# Tuning a nanobody against PqqD

How can a binder grip a surface that is part oily and part charged? This site on coenzyme PQQ synthesis protein D (PqqD), from Synechococcales, combines hydrophobic helix faces, acidic and basic side chains, and a strand whose backbone offers hydrogen bonds. Every structure and change in binding described here comes from computation, not experiment.

Target sequence: MSFQRLMTSSTKRFKQHHHAVCTELDGEVALFQSKTCDYLVLNETGSAIWKVLKAQPTLPEICKHLQDEYEVAPDECKLSVEAWLEAALEKNVIVVVDD

Starting nanobody: EVKLVESGGGLVQPGGSLRLSCAASGSIPNMKAVGWYRQTPGKQRDLVADIFAFDMLFYGDSVKGRFTISRDNTKNTVYLQMNSLKPEDTAVYYCYGRSKNGEKYWGQGTQVTVSS

This is the structural model for those sequences.
Amino acid sequence: MSFQRLMTSSTKRFKQHHHAVCTELDGEVALFQSKTCDYLVLNETGSAIWKVLKAQPTLPEICKHLQDEYEVAPDECKLSVEAWLEAALEKNVIVVVDD
Amino acid sequence: EVKLVESGGGLVQPGGSLRLSCAASGSIPNMKAVGWYRQTPGKQRDLVADIFAFDMLFYGDSVKGRFTISRDNTKNTVYLQMNSLKPEDTAVYYCYGRSKNGEKYWGQGTQVTVSS
Repeated sequence: MSFQRLMTSSTKRFKQHHHAVCTELDGEVALFQSKTCDYLVLNETGSAIWKVLKAQPTLPEICKHLQDEYEVAPDECKLSVEAWLEAALEKNVIVVVDD
Repeated sequence: EVKLVESGGGLVQPGGSLRLSCAASGSIPNMKAVGWYRQTPGKQRDLVADIFAFDMLFYGDSVKGRFTISRDNTKNTVYLQMNSLKPEDTAVYYCYGRSKNGEKYWGQGTQVTVSS
């Protein structure tokens, strides 16, 4: 499923991949994908998105959380979260939840 | 059209360091990912490291802890700091970029040789 198709449906929910092992140090998340043995390092904002995924949110719900914690314009938040989700899907550290 | 030009390759002894640079020429649309691949003769290109949205940094298993990827947006340049180099790191290193539309851009490559 293409990322563009996913993003035209605001009801899609996202969750952490069960093979993505998480370690946190000083508020920043590092992920180890246990099947590929590759590593991802997230900055503060990316770590905040990652943690919210435990609630299996939609894109609008992720944006609302970030706007509550950070000073970010809604349009900029949407674009940034979309880019983050696309990258995380590509790196197999998150998955889409069935509607 | 986007052009990527690598520099900083060369010959170095085991345990040494090199810093690769990749300068982008021309207009760059919003890039989805920028980073580095490497290739040894007779093998496929391997992803070394790349940078995604929110500065999500990815490192392949063989280079984690030794290599650091970064970028300087004011210079339109991506860097790869390579420390504790091993003979196994000998390869041609390619700068790599991918646009939001899925278009892929490759540099010409720079040779890194780790040998005594």

Residues are numbered sequentially along each chain, not by an antibody scheme. Each round mutates the current lead, the best design so far, and is compared with it.

## Round 1: P29S

Binder Pro29, in CDR1, has no stable contact with the target. Serine is predicted to be advantageous and is carried forward. It makes no stable contact either, and binder Lys32 loses its salt bridge to target Glu90, so the contacts leave the gain unexplained.

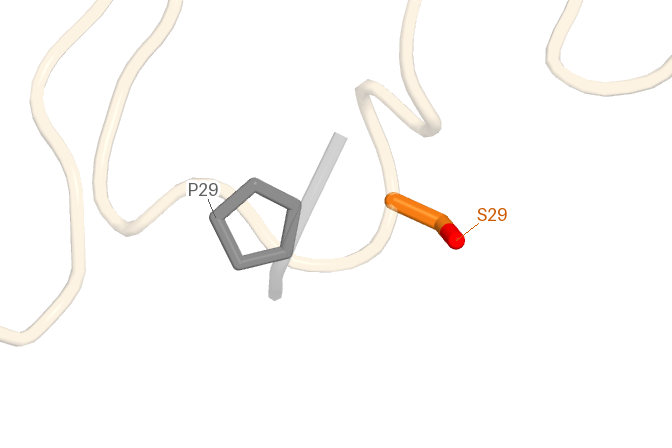
P29S, with no target residue near enough to draw; close-ups show old side chains in gray, new ones in orange and target residues in blue. Here and below, any dashes link polar atoms that lie close in one sampled model; only those that persist from model to model count as bonds in the text.

## Round 2: L57Y

Binder Leu57, in CDR2, rests against target Val41, and their backbones share a hydrogen bond. With tyrosine, predicted affinity is far lower. The model cannot place this variant reliably; the ring may be too bulky beside the paired strands.

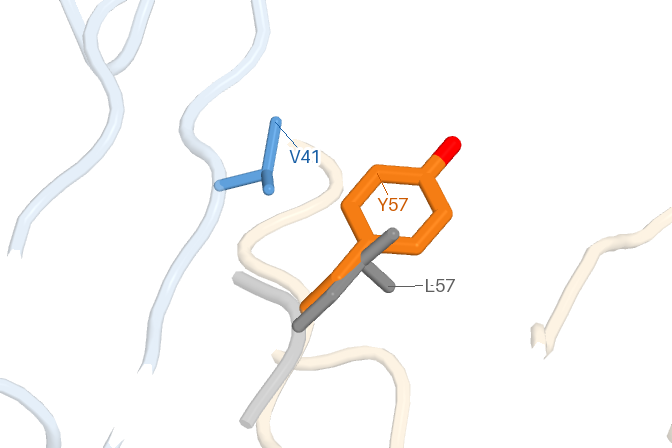
L57Y beside target Val41.

## Round 3: Y59N

Binder Tyr59, also in CDR2, pairs backbones with target Tyr39 and lies against it. Asparagine brings a large predicted loss. No dependable binding geometry emerges, perhaps because a small polar residue supports the strand pairing poorly.

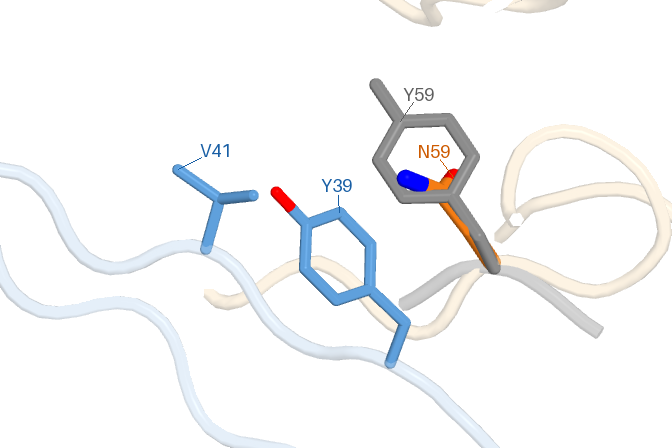
Y59N with target Tyr39 and Val41.

## Round 4: F54T

Binder Phe54, in CDR2, nestles among target helix residues Thr45, Ile49, Ser80 and Trp84, with a backbone hydrogen bond to Asn43. Threonine is predicted to be tolerated, but the lead stays. It touches only target Ala83 and Trp84 and loses the hydrogen bond. The contacts do not show why this costs so little.

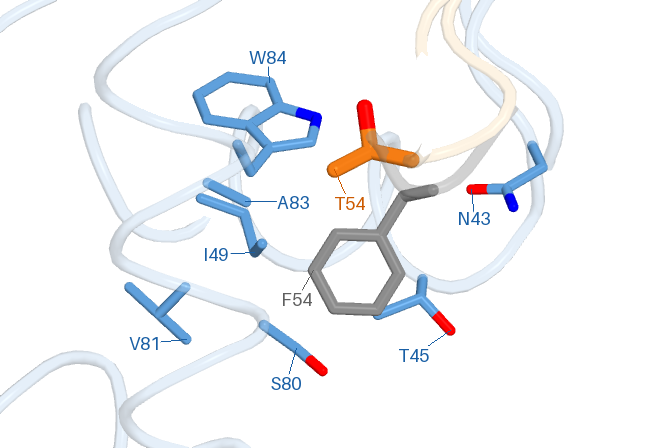
F54T among target Asn43, Thr45, Ile49, Ser80 and Trp84.

## Round 5: F52W

Binder Phe52, in CDR2, lies on target Ala87, Glu90 and Lys91. Predicted affinity is about the same with tryptophan, which is not kept. The larger ring meets the same residues, apparently adding little.

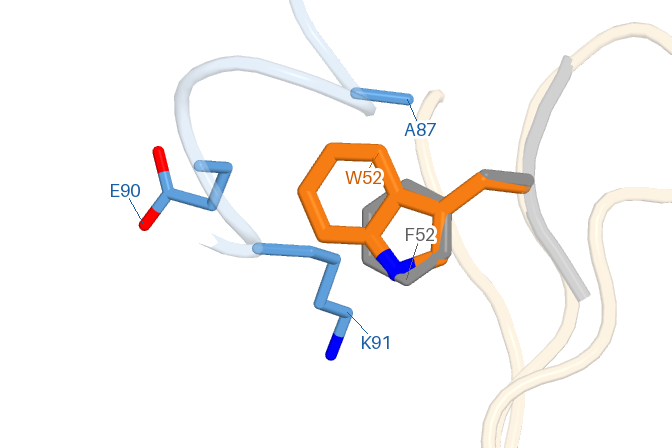
F52W against target Ala87, Glu90 and Lys91.

## Round 6: R98W

Binder Arg98, in CDR3, forms a salt bridge with target Glu90. The model finds tryptophan roughly neutral, and the lead stands. The ring only grazes Glu90, suggesting that this salt bridge is dispensable.

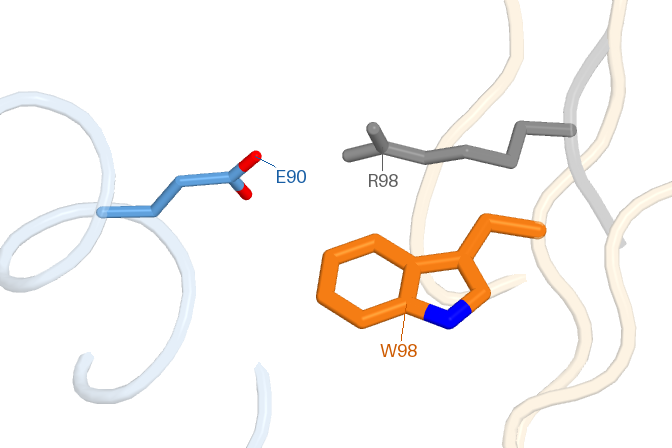
R98W near target Glu90.

## Round 7: F58R

Binder Phe58, in CDR2, sits against target Asp38, Leu40 and Lys91. The arginine variant is far less likely to bind, by the model, and has no trustworthy placement. Arginine probably covers Leu40 poorly, and it would bring positive charge near Lys91.

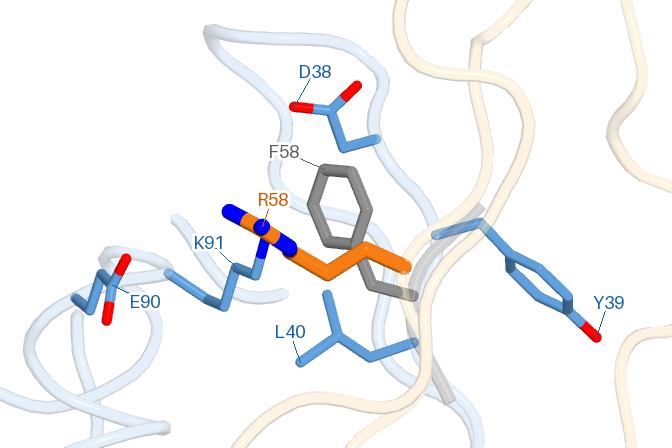
F58R with target Asp38, Leu40 and Lys91.

## Round 8: F58D

Aspartate now replaces the same ring beside target Asp38, Leu40 and Lys91. It is predicted to be highly damaging, again without a reliable complex. Since both charges fare badly, the likely common cause is loss of the aromatic surface.

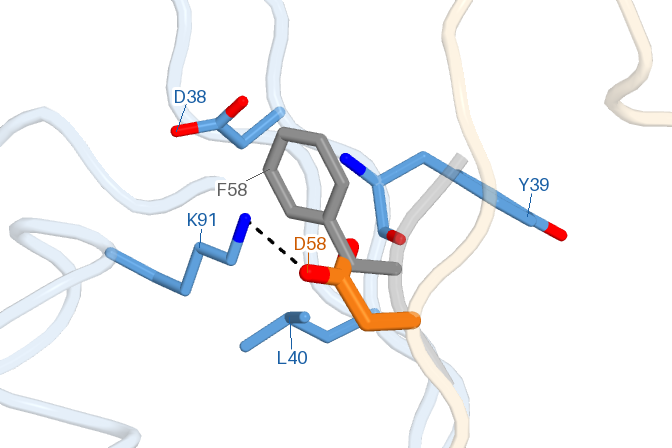
F58D with target Asp38, Leu40 and Lys91.

## Round 9: R98K+K104Y

In the binder's CDR3, Arg98 bridges to target Glu90, while Lys104 has no lasting target contact. Together the mutations give a predicted gain, and both join the lead. Lys98 brushes target Glu86 and Glu90, Tyr104 makes no stable contact, and binder Phe54 now reaches target Val81. Neither mutation can be credited alone.

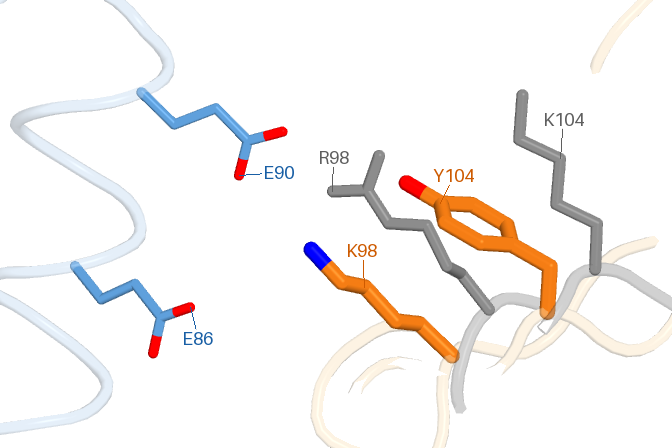
R98K+K104Y with target Glu86 and Glu90.

## Round 10: F54W

Binder Phe54 contacts target Thr45, Ile49, Ser80, Val81 and Trp84, and its backbone bonds to Asn43. Tryptophan is predicted to be tolerated and is not adopted. It retains all of these and reaches target Leu66, so the pocket seems to accept extra bulk without rewarding it.

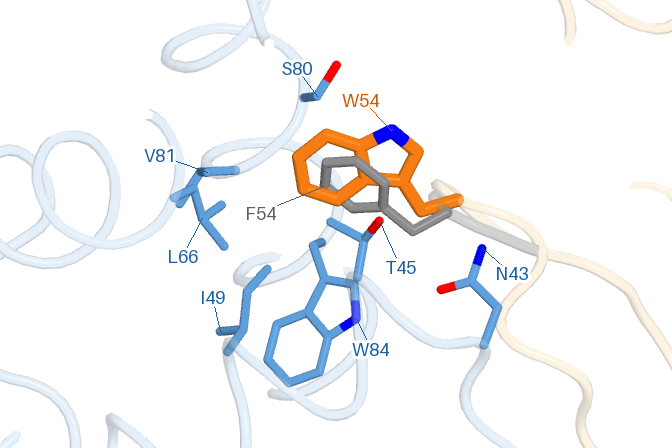
F54W among target Ile49, Leu66, Val81 and Trp84.

## Round 11: F52W

In the current lead, binder Phe52 touches target Ala87 and Lys91. This time tryptophan raises predicted affinity and is kept. It adds contact with target Glu90, plausibly covering more of the helix. The contrast with round 5 suggests that a mutation's value can depend on the surrounding sequence.

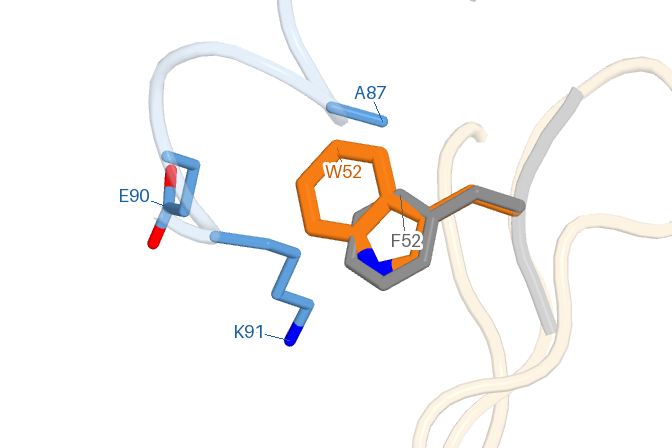
F52W beside target Ala87, Glu90 and Lys91.

## Round 12: Y59S

Binder Tyr59 holds its backbone hydrogen bond to target Tyr39. Serine is predicted to be severely damaging. The bond survives, so the contacts do not explain the loss. Taken with Y59N, this suggests that the tyrosine side chain matters, perhaps by steadying the strand.

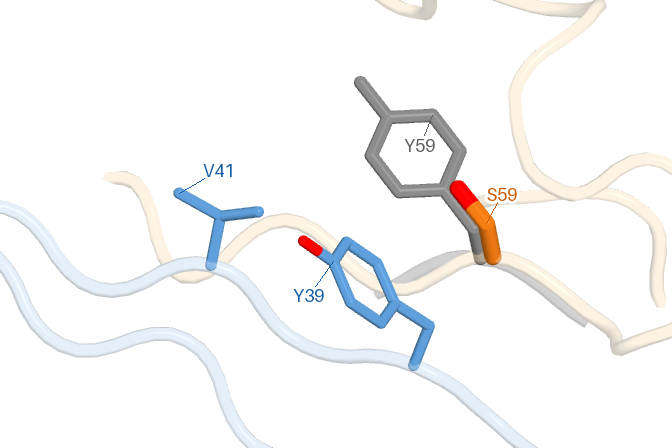
Y59S with target Tyr39 and Val41.

## Round 13: F58Y

Binder Phe58 still lies against target Asp38, Leu40 and Lys91. With tyrosine the design is more likely to bind, by the model, and becomes the current lead. The ring keeps those contacts and gains a hydrogen bond to Asp38. A hydroxyl probably suits this spot because it offers the acid a partner while preserving the aromatic face.

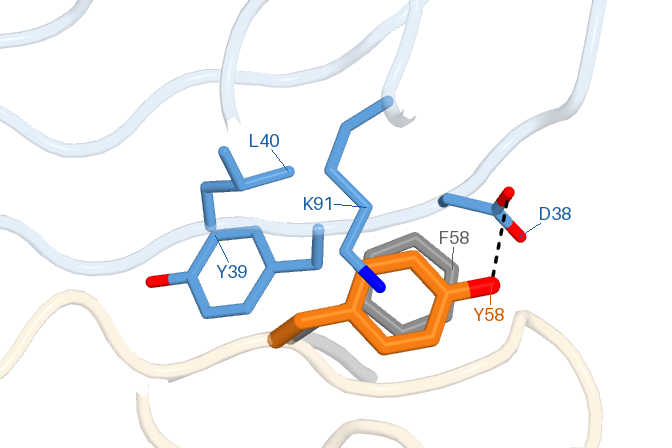
F58Y with target Asp38, Leu40 and Lys91.

## Round 14: Y58N

Binder Tyr58 bonds to target Asp38 and leans on Leu40 and Lys91. Predicted affinity falls sharply with asparagine. It touches only Leu40, and binder Asp50 loses its salt bridge to target Lys91. Polarity without the ring appears insufficient.

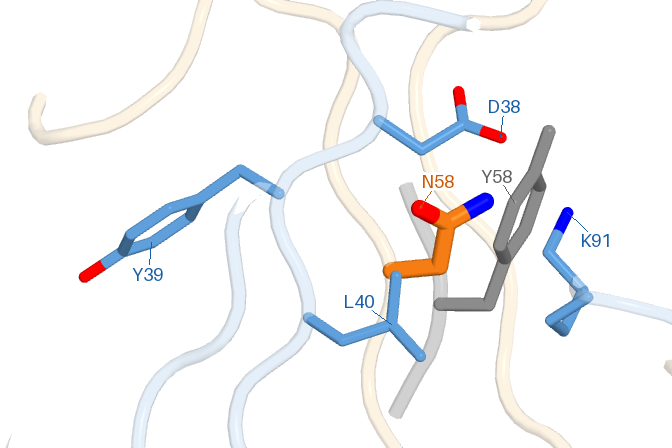
Y58N with target Asp38, Leu40 and Lys91.

## Round 15: F54S

Binder Phe54 now spans target Thr45, Ile49, Leu66, Ser80, Val81 and Trp84, keeping its backbone bond to Asn43. Serine causes a large predicted loss. It touches only target Ala83 and Trp84, just as the tolerated threonine did, so an emptied pocket cannot be the whole explanation. Threonine's extra methyl group may matter, or this later lead may depend more on the ring.

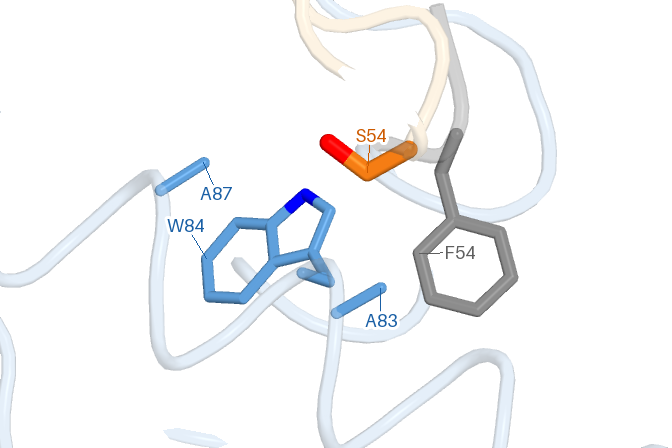
F54S near target Ala83, Trp84 and Ala87.

## Round 16: W52R

Binder Trp52 rests on target Glu86 and Ala87 in the current lead. Arginine makes binding much less likely, by the model, which finds no convincing arrangement. Despite the nearby glutamates, a flexible charged chain seems a poor substitute for a flat ring over alanine.

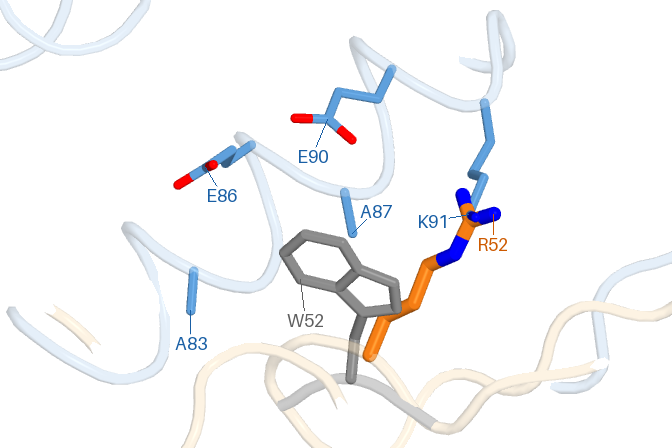
W52R with target Glu86, Ala87, Glu90 and Lys91.

## Round 17: F54W+Y58P

Binder Phe54 occupies the pocket by target Ile49 and Trp84, while Tyr58 covers target Leu40 and bonds to Asp38. The pair is predicted to be very damaging, and no credible complex forms. Proline is the likelier culprit, since F54W alone was tolerated in an earlier lead; it removes the aromatic ring and may distort the strand.

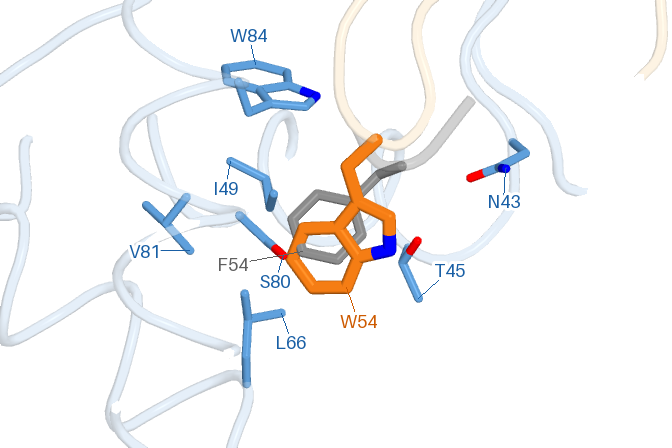
F54W, from F54W+Y58P, among target Ile49, Leu66, Val81 and Trp84.

## Round 18: L57I

Binder Leu57 both touches target Val41 and pairs with its backbone. Predicted affinity is lower with isoleucine. The hydrogen bond remains but the packing disappears. Given the tyrosine result, this position seems sensitive to shape as well as size.

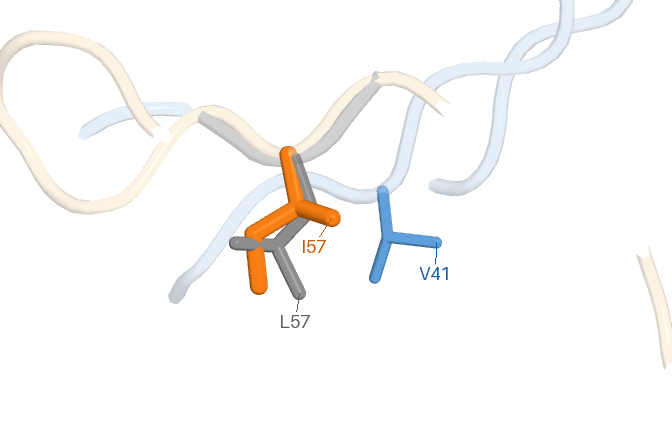
L57I beside target Val41.

## Round 19: W52L

Binder Trp52 lies over target Glu86 and Ala87. Leucine produces a large predicted loss. It touches target Ala87 and Lys91 but not Glu86, and binder Lys98 loses its salt bridge to Glu86. Hydrophobicity alone apparently cannot replace a broad ring.

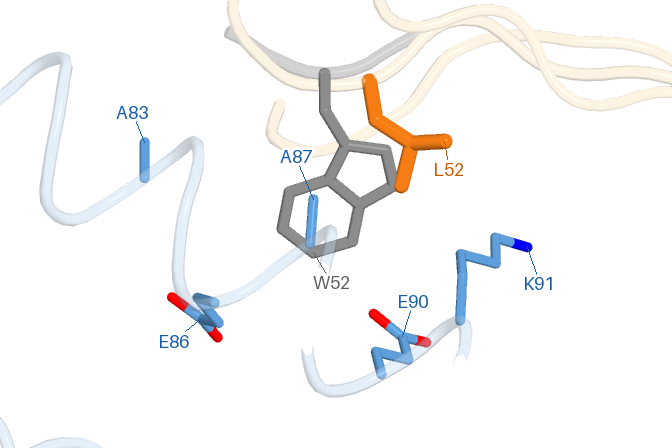
W52L with target Glu86, Ala87 and Lys91.

## The final design

The best design is the lead from round 13, carrying P29S+F52W+F58Y+R98K+K104Y. Its predicted affinity is far higher than that of the start, and its interface is modelled with confidence.

Final nanobody: EVKLVESGGGLVQPGGSLRLSCAASGSISNMKAVGWYRQTPGKQRDLVADIWAFDMLYYGDSVKGRFTISRDNTKNTVYLQMNSLKPEDTAVYYCYGKSKNGEYYWGQGTQVTVSS

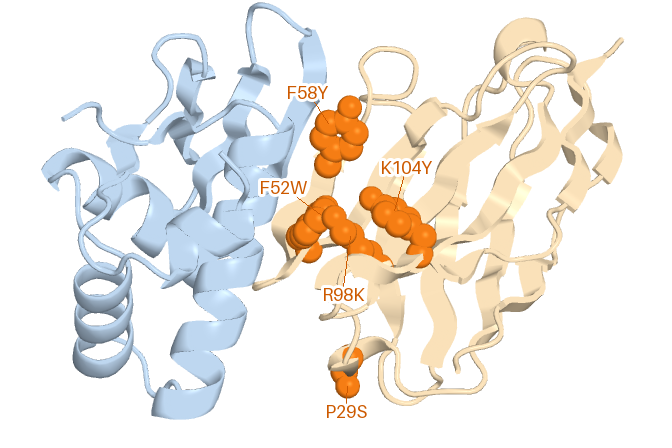
The final complex, with the target in pale blue, the binder in pale orange and the changed side chains as orange spheres.

## What this target wants

The predictions favor an interface carried by CDR2. Binder positions 57 and 59 pair backbones with target Val41 and Tyr39, and do best with leucine and tyrosine. Between them, position 58 favors an aromatic ring over target Leu40, preferably tyrosine for its hydrogen bond to Asp38. Position 52 favors a ring over target Ala87, with tryptophan ahead in the later background.

Binder position 54 faces the hydrophobic pocket by target Ile49 and Trp84. Phenylalanine serves well there, and tryptophan and threonine were tolerated in earlier leads. Binder Met56 covers target Leu40, Leu42 and Trp84, though it was never varied.

In the final model, binder Lys32 forms a salt bridge to target Glu86, Lys98 to Glu86 and Glu90, and Asp50 to target Lys91. Of these, only position 98 was tested, and its charge appears optional.

The predictions argue against arginine or leucine at 52, serine at 54, tyrosine or isoleucine at 57, charged or small polar residues and probably proline at 58, and small polar residues at 59.